The target is a WGR domain-containing protein from Micromonosporaceae: MGRVEHWFNRSYRAGRRDVYLLRTPTGWQVVGREGGSGGREVTYYFDDEAEARRMVQAMKDAVPAHLGNWALMPQPPGR

The starting binder is a nanobody (VHH): QVQLVESGGGLVQAGDSLRLSCAASGLTFSTYIVGWFRQAPGREREFVASISVSGRTLYGTDSVKGRFAISRDNAKNTMYLQMNSLKPEDTAVYYCAAGPAGSFWFTPGYWGQGTQVTVSS

Predicted structure:
């Protein structure tokens, strides 16, 4: 189980959005966080990597373009 | 004192259609992102579909996309899930859910009690 990708929309405070793709023992998760540390989170579960990655893209696309300057963040060195 | 009440579930055969309804009280659906999750025994709760305040729809899996259609009737404070070409793997408890529109994403804060859908082969 671990973080595979982390996308950050390069906006701050209330406009901040983070999208995480995680591999789990039973499949895949996509987590959306709003407003950075301590903010609201949503988790979506998938059996299939391709479906999870489509959700990542859909969540990025749902953020208005002026807030959607997405960057793929470096992978953490460990879990 | 928010309530979301699902209806329309039941036992059907593969290939059949069903329409689920979710009636809301204590909140105004038109200002929420609303949608459906489902959960089969022994599995994690799975995202099925959502519809934004502006009417933008999102579907959780390829197998659902094209077979299911989410809609809402703001005048009736009700949301629908039209399920066509049902398959045994669609068997689950289906939950109506609502979350604040400011998220841009479907982040549920309110949940219904669920309605059972069983699809036999």
């Amino acid at each position: 189980m671990g973080r595979v990708e982390h996308w950050f929309n390069r906006s701050y405070r209330a406009g901040r959005r983070d999208v995480y793709l995680l591999r789990t023992p039973t499949g895949w998760q996509v987590v959306g966080r709003e407003g950075g540390s301590g903010g609201r989170e949503v988790t979506y579960y998938f059996d299939d990597e391709a479906e999870a990655r489509r959700m990542v893209q859909a969540m990025k696309d749902a953020v208005p373009a002026h807030l959607g300057n997405w960057a793929l963040m470096p992978q953490p060195p460990g879990r | 004192q928010v309530q979301l009440v699902e209806s329309g579930g039941g036992l059907v055969q593969a290939g059949d259609s069903l329409r689920l309804s979710c009636a809301a009280s204590g909140l105004t659906f038109s200002t929420y992102i609303v949608g459906w999750f489902r959960q089969a025994p022994g599995r994690e709760r799975e995202f099925v579909a959502s519809i934004s305040v502006s009417g933008r729809t999102l579907y959780g899996t390829d197998s659902v996309k094209g077979r299911f259609a989410i809609s809402r009737d703001n005048a009736k404070n009700t949301m629908y899930l039209q399920m066509n070409s049902l398959k045994p793997e669609d068997t689950a408890v289906y939950y109506c859910a609502a979350g604040p529109a400011g998220s841009f994403w479907f982040t549920p804060g309110y949940w219904g009690q669920g309605t059972q859908v069983t699809v036999s082969s």

The site combines target strands, carrying R17 to V19, G32 to E34 and R40 to F46, with a helix carrying E51, R54, M55, A58, M59 and A62. In the starting model, W105 of the binder's CDR3 loop sits in a pocket lined by target R17, V19, G32, R33, E34, M59 and V63, while its loop neighbors hydrogen-bond to target R17, E34 and Y44. The binder's framework F47 and CDR2 L58 cover a patch formed by target Y44, M55 and A58. Numbering is sequential along each chain and follows no antibody scheme.

All structures and outcomes here come from computer prediction, and none is measured at the bench. Each step makes one or more replacements in the reference, the best binder so far, and is compared with it.

## Step 1: W105F

W105F, in CDR3, is strongly disfavored by the calculation. The tryptophan fills the pocket and hydrogen-bonds to the backbone of target M59. Phenylalanine has no ring NH to donate and may reach the pocket less well from this point in the loop. The variant cannot be placed reliably on the target, so that explanation is an inference.

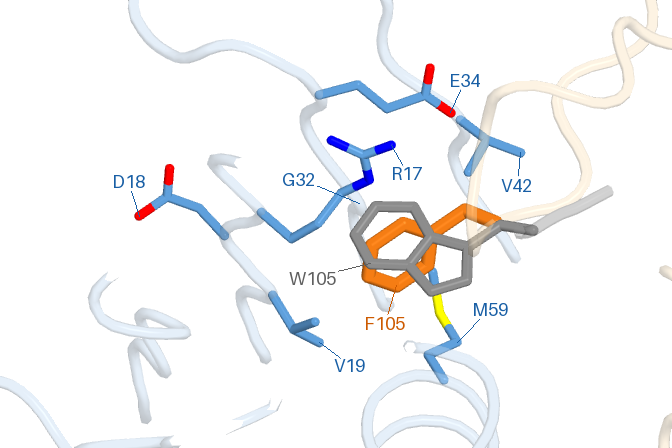
W105F overlaid on the earlier pose, with the old side chain in gray, the new one in orange and target residues, including R17, V19, E34 and M59, in blue. Here and below, any dashes link polar atoms that lie close in one sampled model; the discussion ignores those that don't recur across predictions.

## Step 2: W105Q

With W105Q, the binder is predicted to bind far more weakly. Glutamine can still donate a hydrogen bond, but it offers no broad ring to target V19, M59 and V63, and the model finds no dependable arrangement. A donor alone seems a poor substitute for tryptophan.

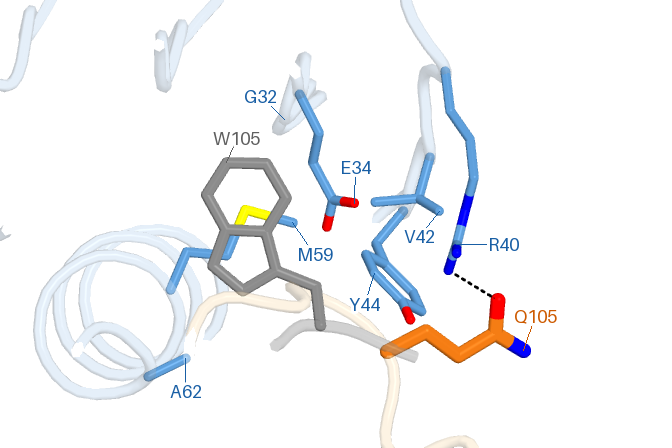
W105Q with target E34, V42, Y44 and M59.

## Step 3: R56I+P108S

The calculation heavily disfavors R56I+P108S. In the reference, CDR2 R56 only grazes target D61, and CDR3 P108 has no lasting contact, yet the variant loses a well-defined binding mode. The contacts do not explain this. Exchanging proline for a small polar residue might loosen the loop, but the two effects are not separated.

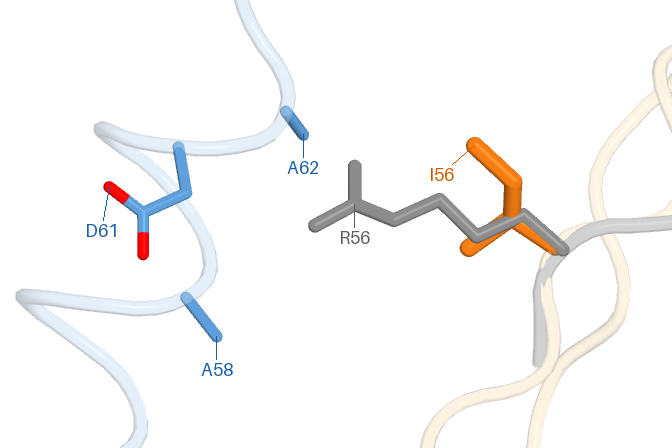
R56I overlaid on the earlier pose, with target A58, D61 and A62.

## Step 4: R56N

R56N leaves predicted binding about unchanged, and it is not carried forward. Arginine's glancing contact with target D61 disappears, and asparagine finds no steady partner in its place. The positive charge at this edge of the interface appears to contribute little.

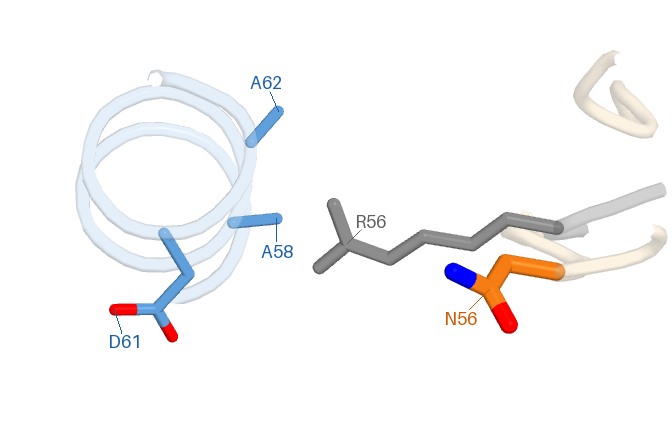
R56N with target A58, D61 and A62.

## Step 5: W105I+F106V

W105I+F106V is predicted to bind much more weakly. Binder W105 occupies the pocket, and F106 makes a backbone hydrogen bond to target Y44. With both changed, no trustworthy complex emerges. The short, branched side chains are still hydrophobic, but may offer too little surface to replace adjacent aromatic rings.

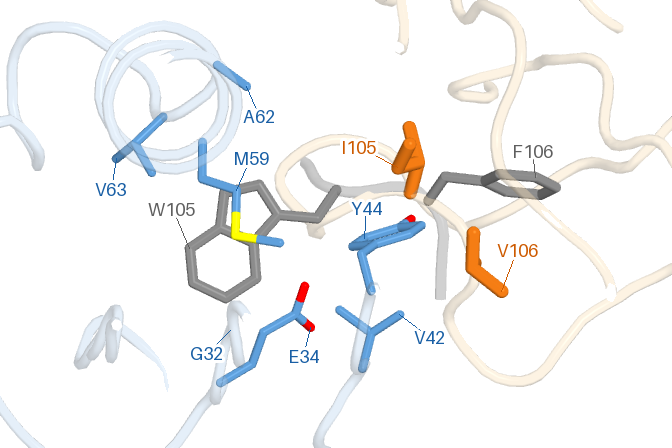
W105I+F106V with target E34, Y44, M59 and V63.

## Step 6: W105F+T107R

The pair W105F+T107R is sharply disfavored. Besides changing the pocket residue, it removes a threonine that hydrogen-bonds to target E34 and rests against R40 and V42. Arginine could be repelled by target R40, but the variant's placement is uncertain, and W105F already causes a large loss alone.

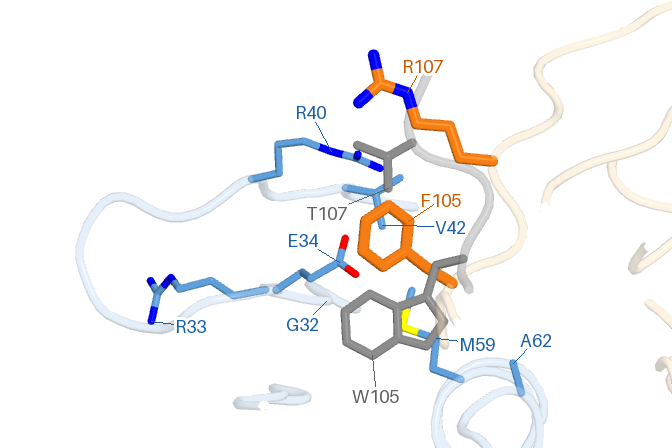
W105F+T107R with target E34, R40, V42 and M59.

## Step 7: P100E+W105Y

Far weaker binding is predicted for P100E+W105Y, both in CDR3. Binder P100 merely brushes target R40, whereas W105 has extensive contacts, and the variant has no reliable fit. Tyrosine's hydroxyl may sit poorly in the pocket, or losing proline may alter the loop; this step cannot tell which.

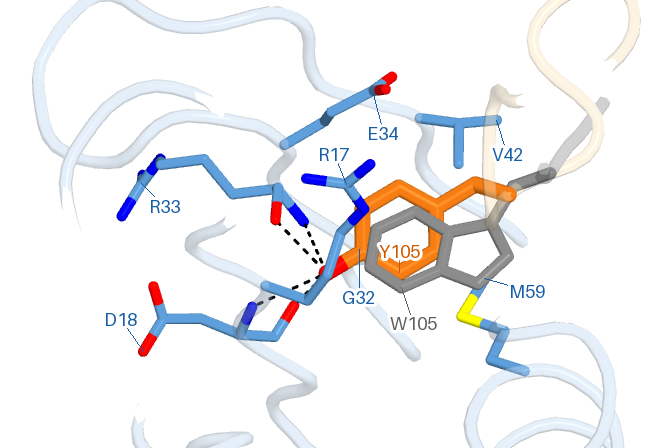
W105Y with target R17, G32, E34 and M59.

## Step 8: G102P+S103Q

G102P+S103Q is disfavored by a wide margin. In the reference CDR3, G102 forms a backbone hydrogen bond to target R17, and S103 hydrogen-bonds to target E34. The new model is too uncertain to read. Proline restricts the backbone and glutamine is longer than serine, so either could disturb this polar contact region.

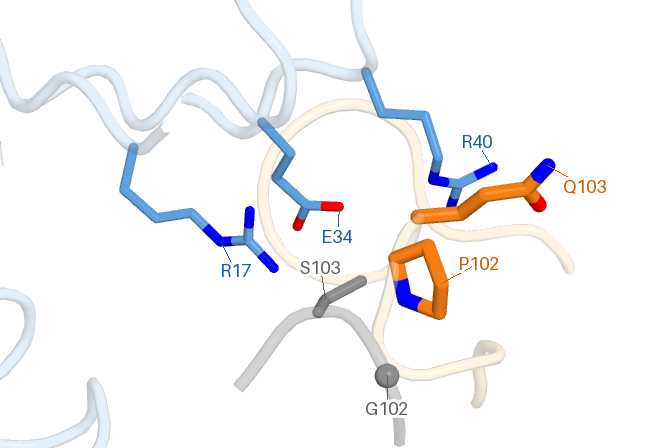
G102P+S103Q overlaid on the earlier pose, with target R17, E34 and R40.

## Step 9: R56W+S103H

A binder carrying R56W+S103H is predicted to bind far more weakly. Rings replace both the arginine that skims target D61 and the serine bonded to target E34, leaving no credible arrangement. Since step 4 shows that the arginine can be spared, added bulk at either position or loss of the serine's bond is a likelier cause.

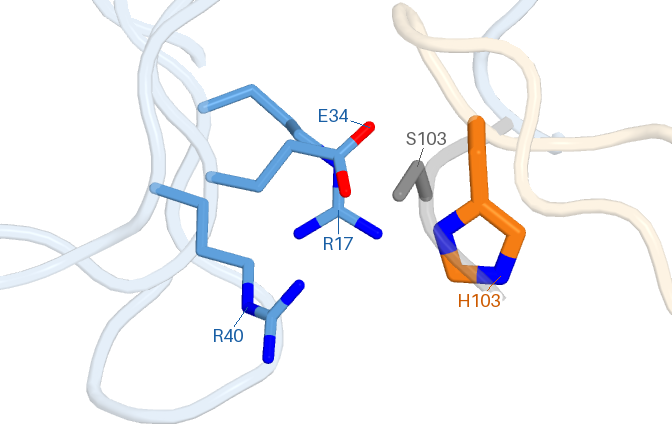
S103H with target R17, E34 and R40.

## Step 10: F104L+T107S

The calculation strongly disfavors F104L+T107S. Binder F104 lies against target R17, P64 and L67, while T107 engages target E34, R40 and V42. Both CDR3 side chains shrink, and the binder no longer docks convincingly. Leucine may miss the flat contact that a ring offers, though this pair alone cannot assign the loss.

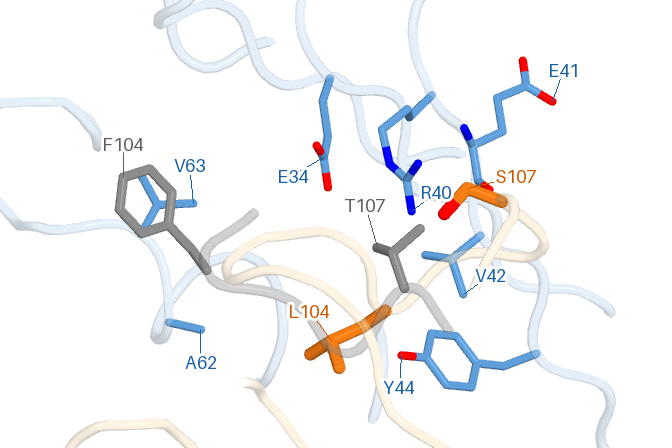
F104L+T107S overlaid on the earlier pose, with target E34, R40, V42 and V63.

## Step 11: R56Y+F106I

R56Y+F106I gives much weaker predicted binding. The original residues supply a marginal contact with target D61 and a backbone hydrogen bond to target Y44; the new contacts cannot be established. Isoleucine could in principle keep a backbone bond, so the ring at binder 106 may matter in another way, or tyrosine at 56 may interfere.

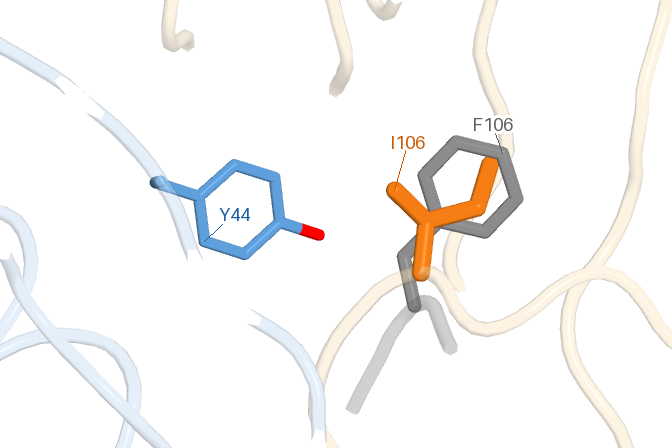
F106I with target Y44.

## Step 12: T107S

On its own, T107S is favored by the calculation and becomes the reference. Serine keeps the hydrogen bond to target E34 and the contact with R40, while giving up the contact with V42. Removing threonine's methyl group may let the loop settle more comfortably against the strands. The result also points to F104L as the likely liability in step 10.

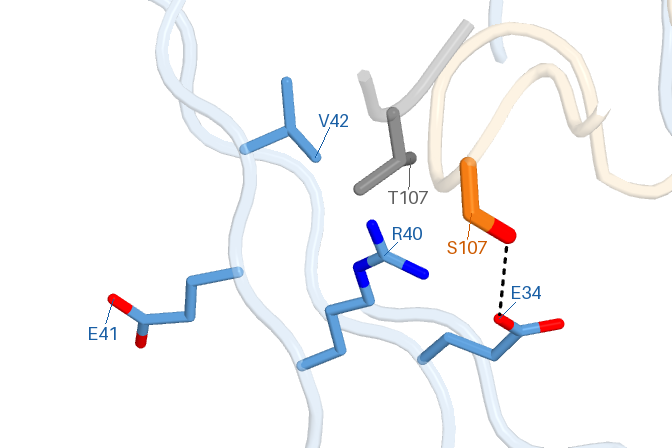
T107S with target E34, R40, E41 and V42.

## Step 13: S103G+W105R

S103G+W105R is predicted to bind far more weakly than the new reference. That reference is modelled somewhat differently from the start: S103 only just reaches target E34, and W105 lies against target Y44, M55 and M59, with a backbone hydrogen bond to Y44. The variant has no clear placement. Arginine's charge probably suits this nonpolar surface poorly, and glycine may make the loop too flexible.

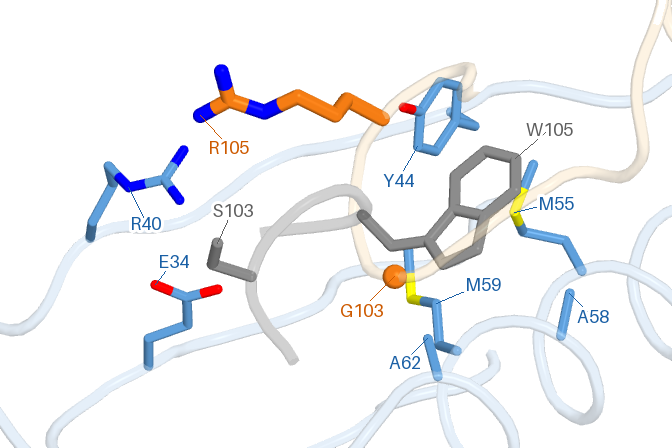
S103G+W105R with target E34, Y44, M55 and M59.

## Step 14: S103R+S107D

The calculation disfavors S103R+S107D. Both new residues form salt bridges, R103 with target E34 and D107 with target R40. However, R103 also comes close to the positive target R17, the hydrogen bond from binder 107 to E34 is gone, and binder G102 loses its backbone bond to R17. On a surface of mixed charge, the new ion pairs apparently do not repay these costs.

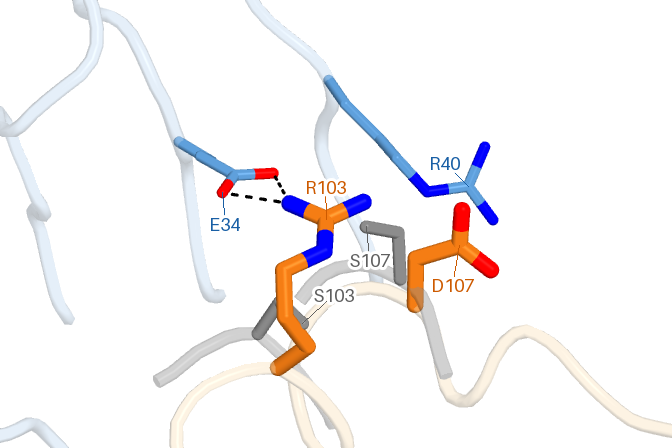
S103R+S107D with target E34 and R40.

## Step 15: V53T+G102S

V53T+G102S is predicted to bind more tightly, and both replacements join T107S in the reference. CDR2 position 53 has no persistent target contact before or after, and S102 keeps glycine's backbone hydrogen bond to target R17. The contacts therefore leave the gain unexplained. Serine may steady CDR3, but neither replacement is tested alone.

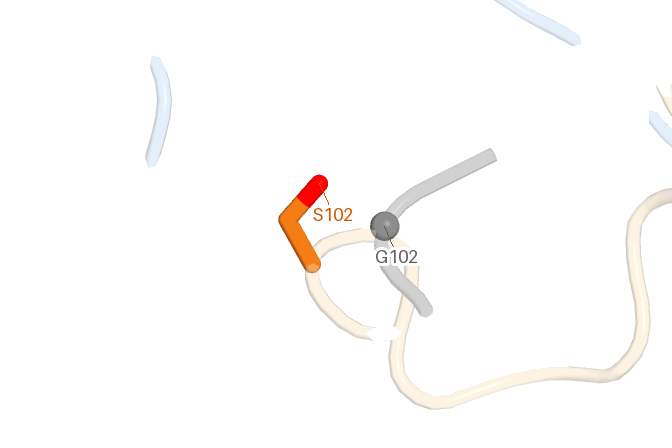
G102S, with the earlier binder overlaid on the new pose and no target residue near enough to draw.

## Step 16: I33V+W105F

I33V+W105F is heavily disfavored. Binder I33, in CDR1, makes no regular contact with the target. In the current reference, W105 is back in the pocket and bonded to the backbone of target M59. The variant cannot be positioned with confidence, echoing step 1, so losing the tryptophan is the simplest explanation.

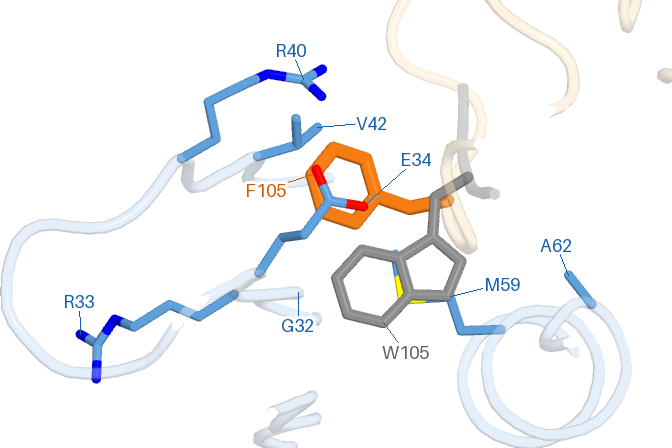
W105F with target G32, E34, V42 and M59.

## Step 17: W105F+P108V

Tighter binding is predicted for W105F+P108V, which becomes the reference. The pose shifts: F105 lies outside the tryptophan's pocket, against target Y44, M59 and A62, with a backbone hydrogen bond to Y44. Binder F106 now fills the pocket. Where P108 had a backbone hydrogen bond to target R40, V108 only grazes target V42.

Elsewhere, binder S102 gains contact with target P64, and binder D62 settles against target E51 while nearing the like-charged D48. Binder R43 loses its salt bridge to target D47, and binder T61 and F104 lose contact with target E51 and R17, respectively. Because W105F is strongly disfavored in its other settings, P108V plausibly permits the loop to rearrange, although it is never tested alone.

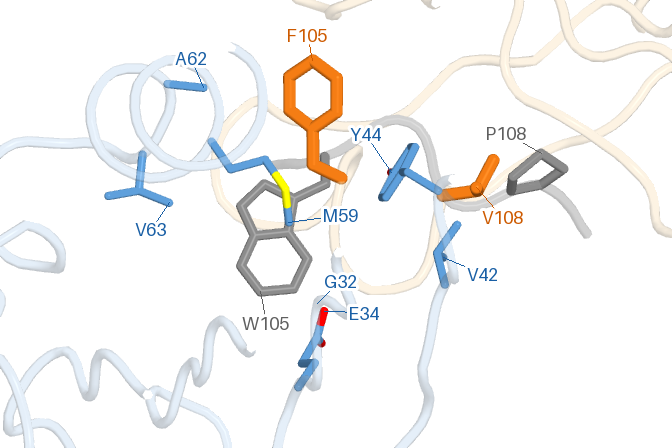
W105F+P108V with target V42, Y44, M59 and A62.

## The resulting design

The best design overall carries V53T+G102S+W105F+T107S+P108V. It is predicted to bind far more tightly than the start, and its interface is modelled with confidence.

Its sequence is: QVQLVESGGGLVQAGDSLRLSCAASGLTFSTYIVGWFRQAPGREREFVASISTSGRTLYGTDSVKGRFAISRDNAKNTMYLQMNSLKPEDTAVYYCAAGPASSFFFSVGYWGQGTQVTVSS

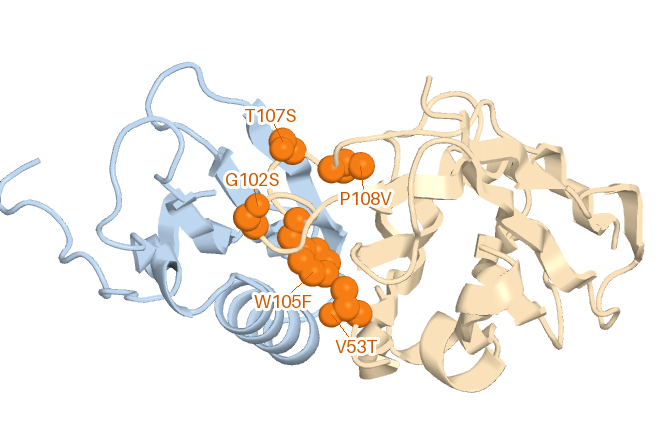
The whole final complex, with the target in pale blue, the binder in pale orange and side chains that differ from the start as orange spheres.

## What the target wants

Above all, the predictions favor an aromatic ring in the target pocket around V19, G32, M59 and V63. Binder W105 supplies it at the start, and F106 supplies it in the final design, also reaching target W70 while F105 covers Y44, M59 and A62. Every variant with an aliphatic, polar or charged residue at binder 104, 105 or 106 is strongly disfavored, though most carry a second replacement. Even phenylalanine at 105 is favored only alongside V108.

Around this core, the predictions favor small polar residues. Serines at binder 102, 103 and 107 maintain the backbone bond to target R17 and the hydrogen bonds to target E34. Variants with proline at 102, or bulky or charged side chains at 103 or 107, are disfavored in the pairs tried, even when salt bridges form.

Outside CDR3, the favored model sets hydrophobic binder F37, F47 and L58 against the target's Y44, M55 and A58 patch, rests binder E44 on target Y45, and pairs binder D62 with target R54. These positions are never varied, so their preferences rest on contacts alone. Binder 56 accepts asparagine with little predicted change, while the pairs placing a large hydrophobic residue there are all strongly disfavored.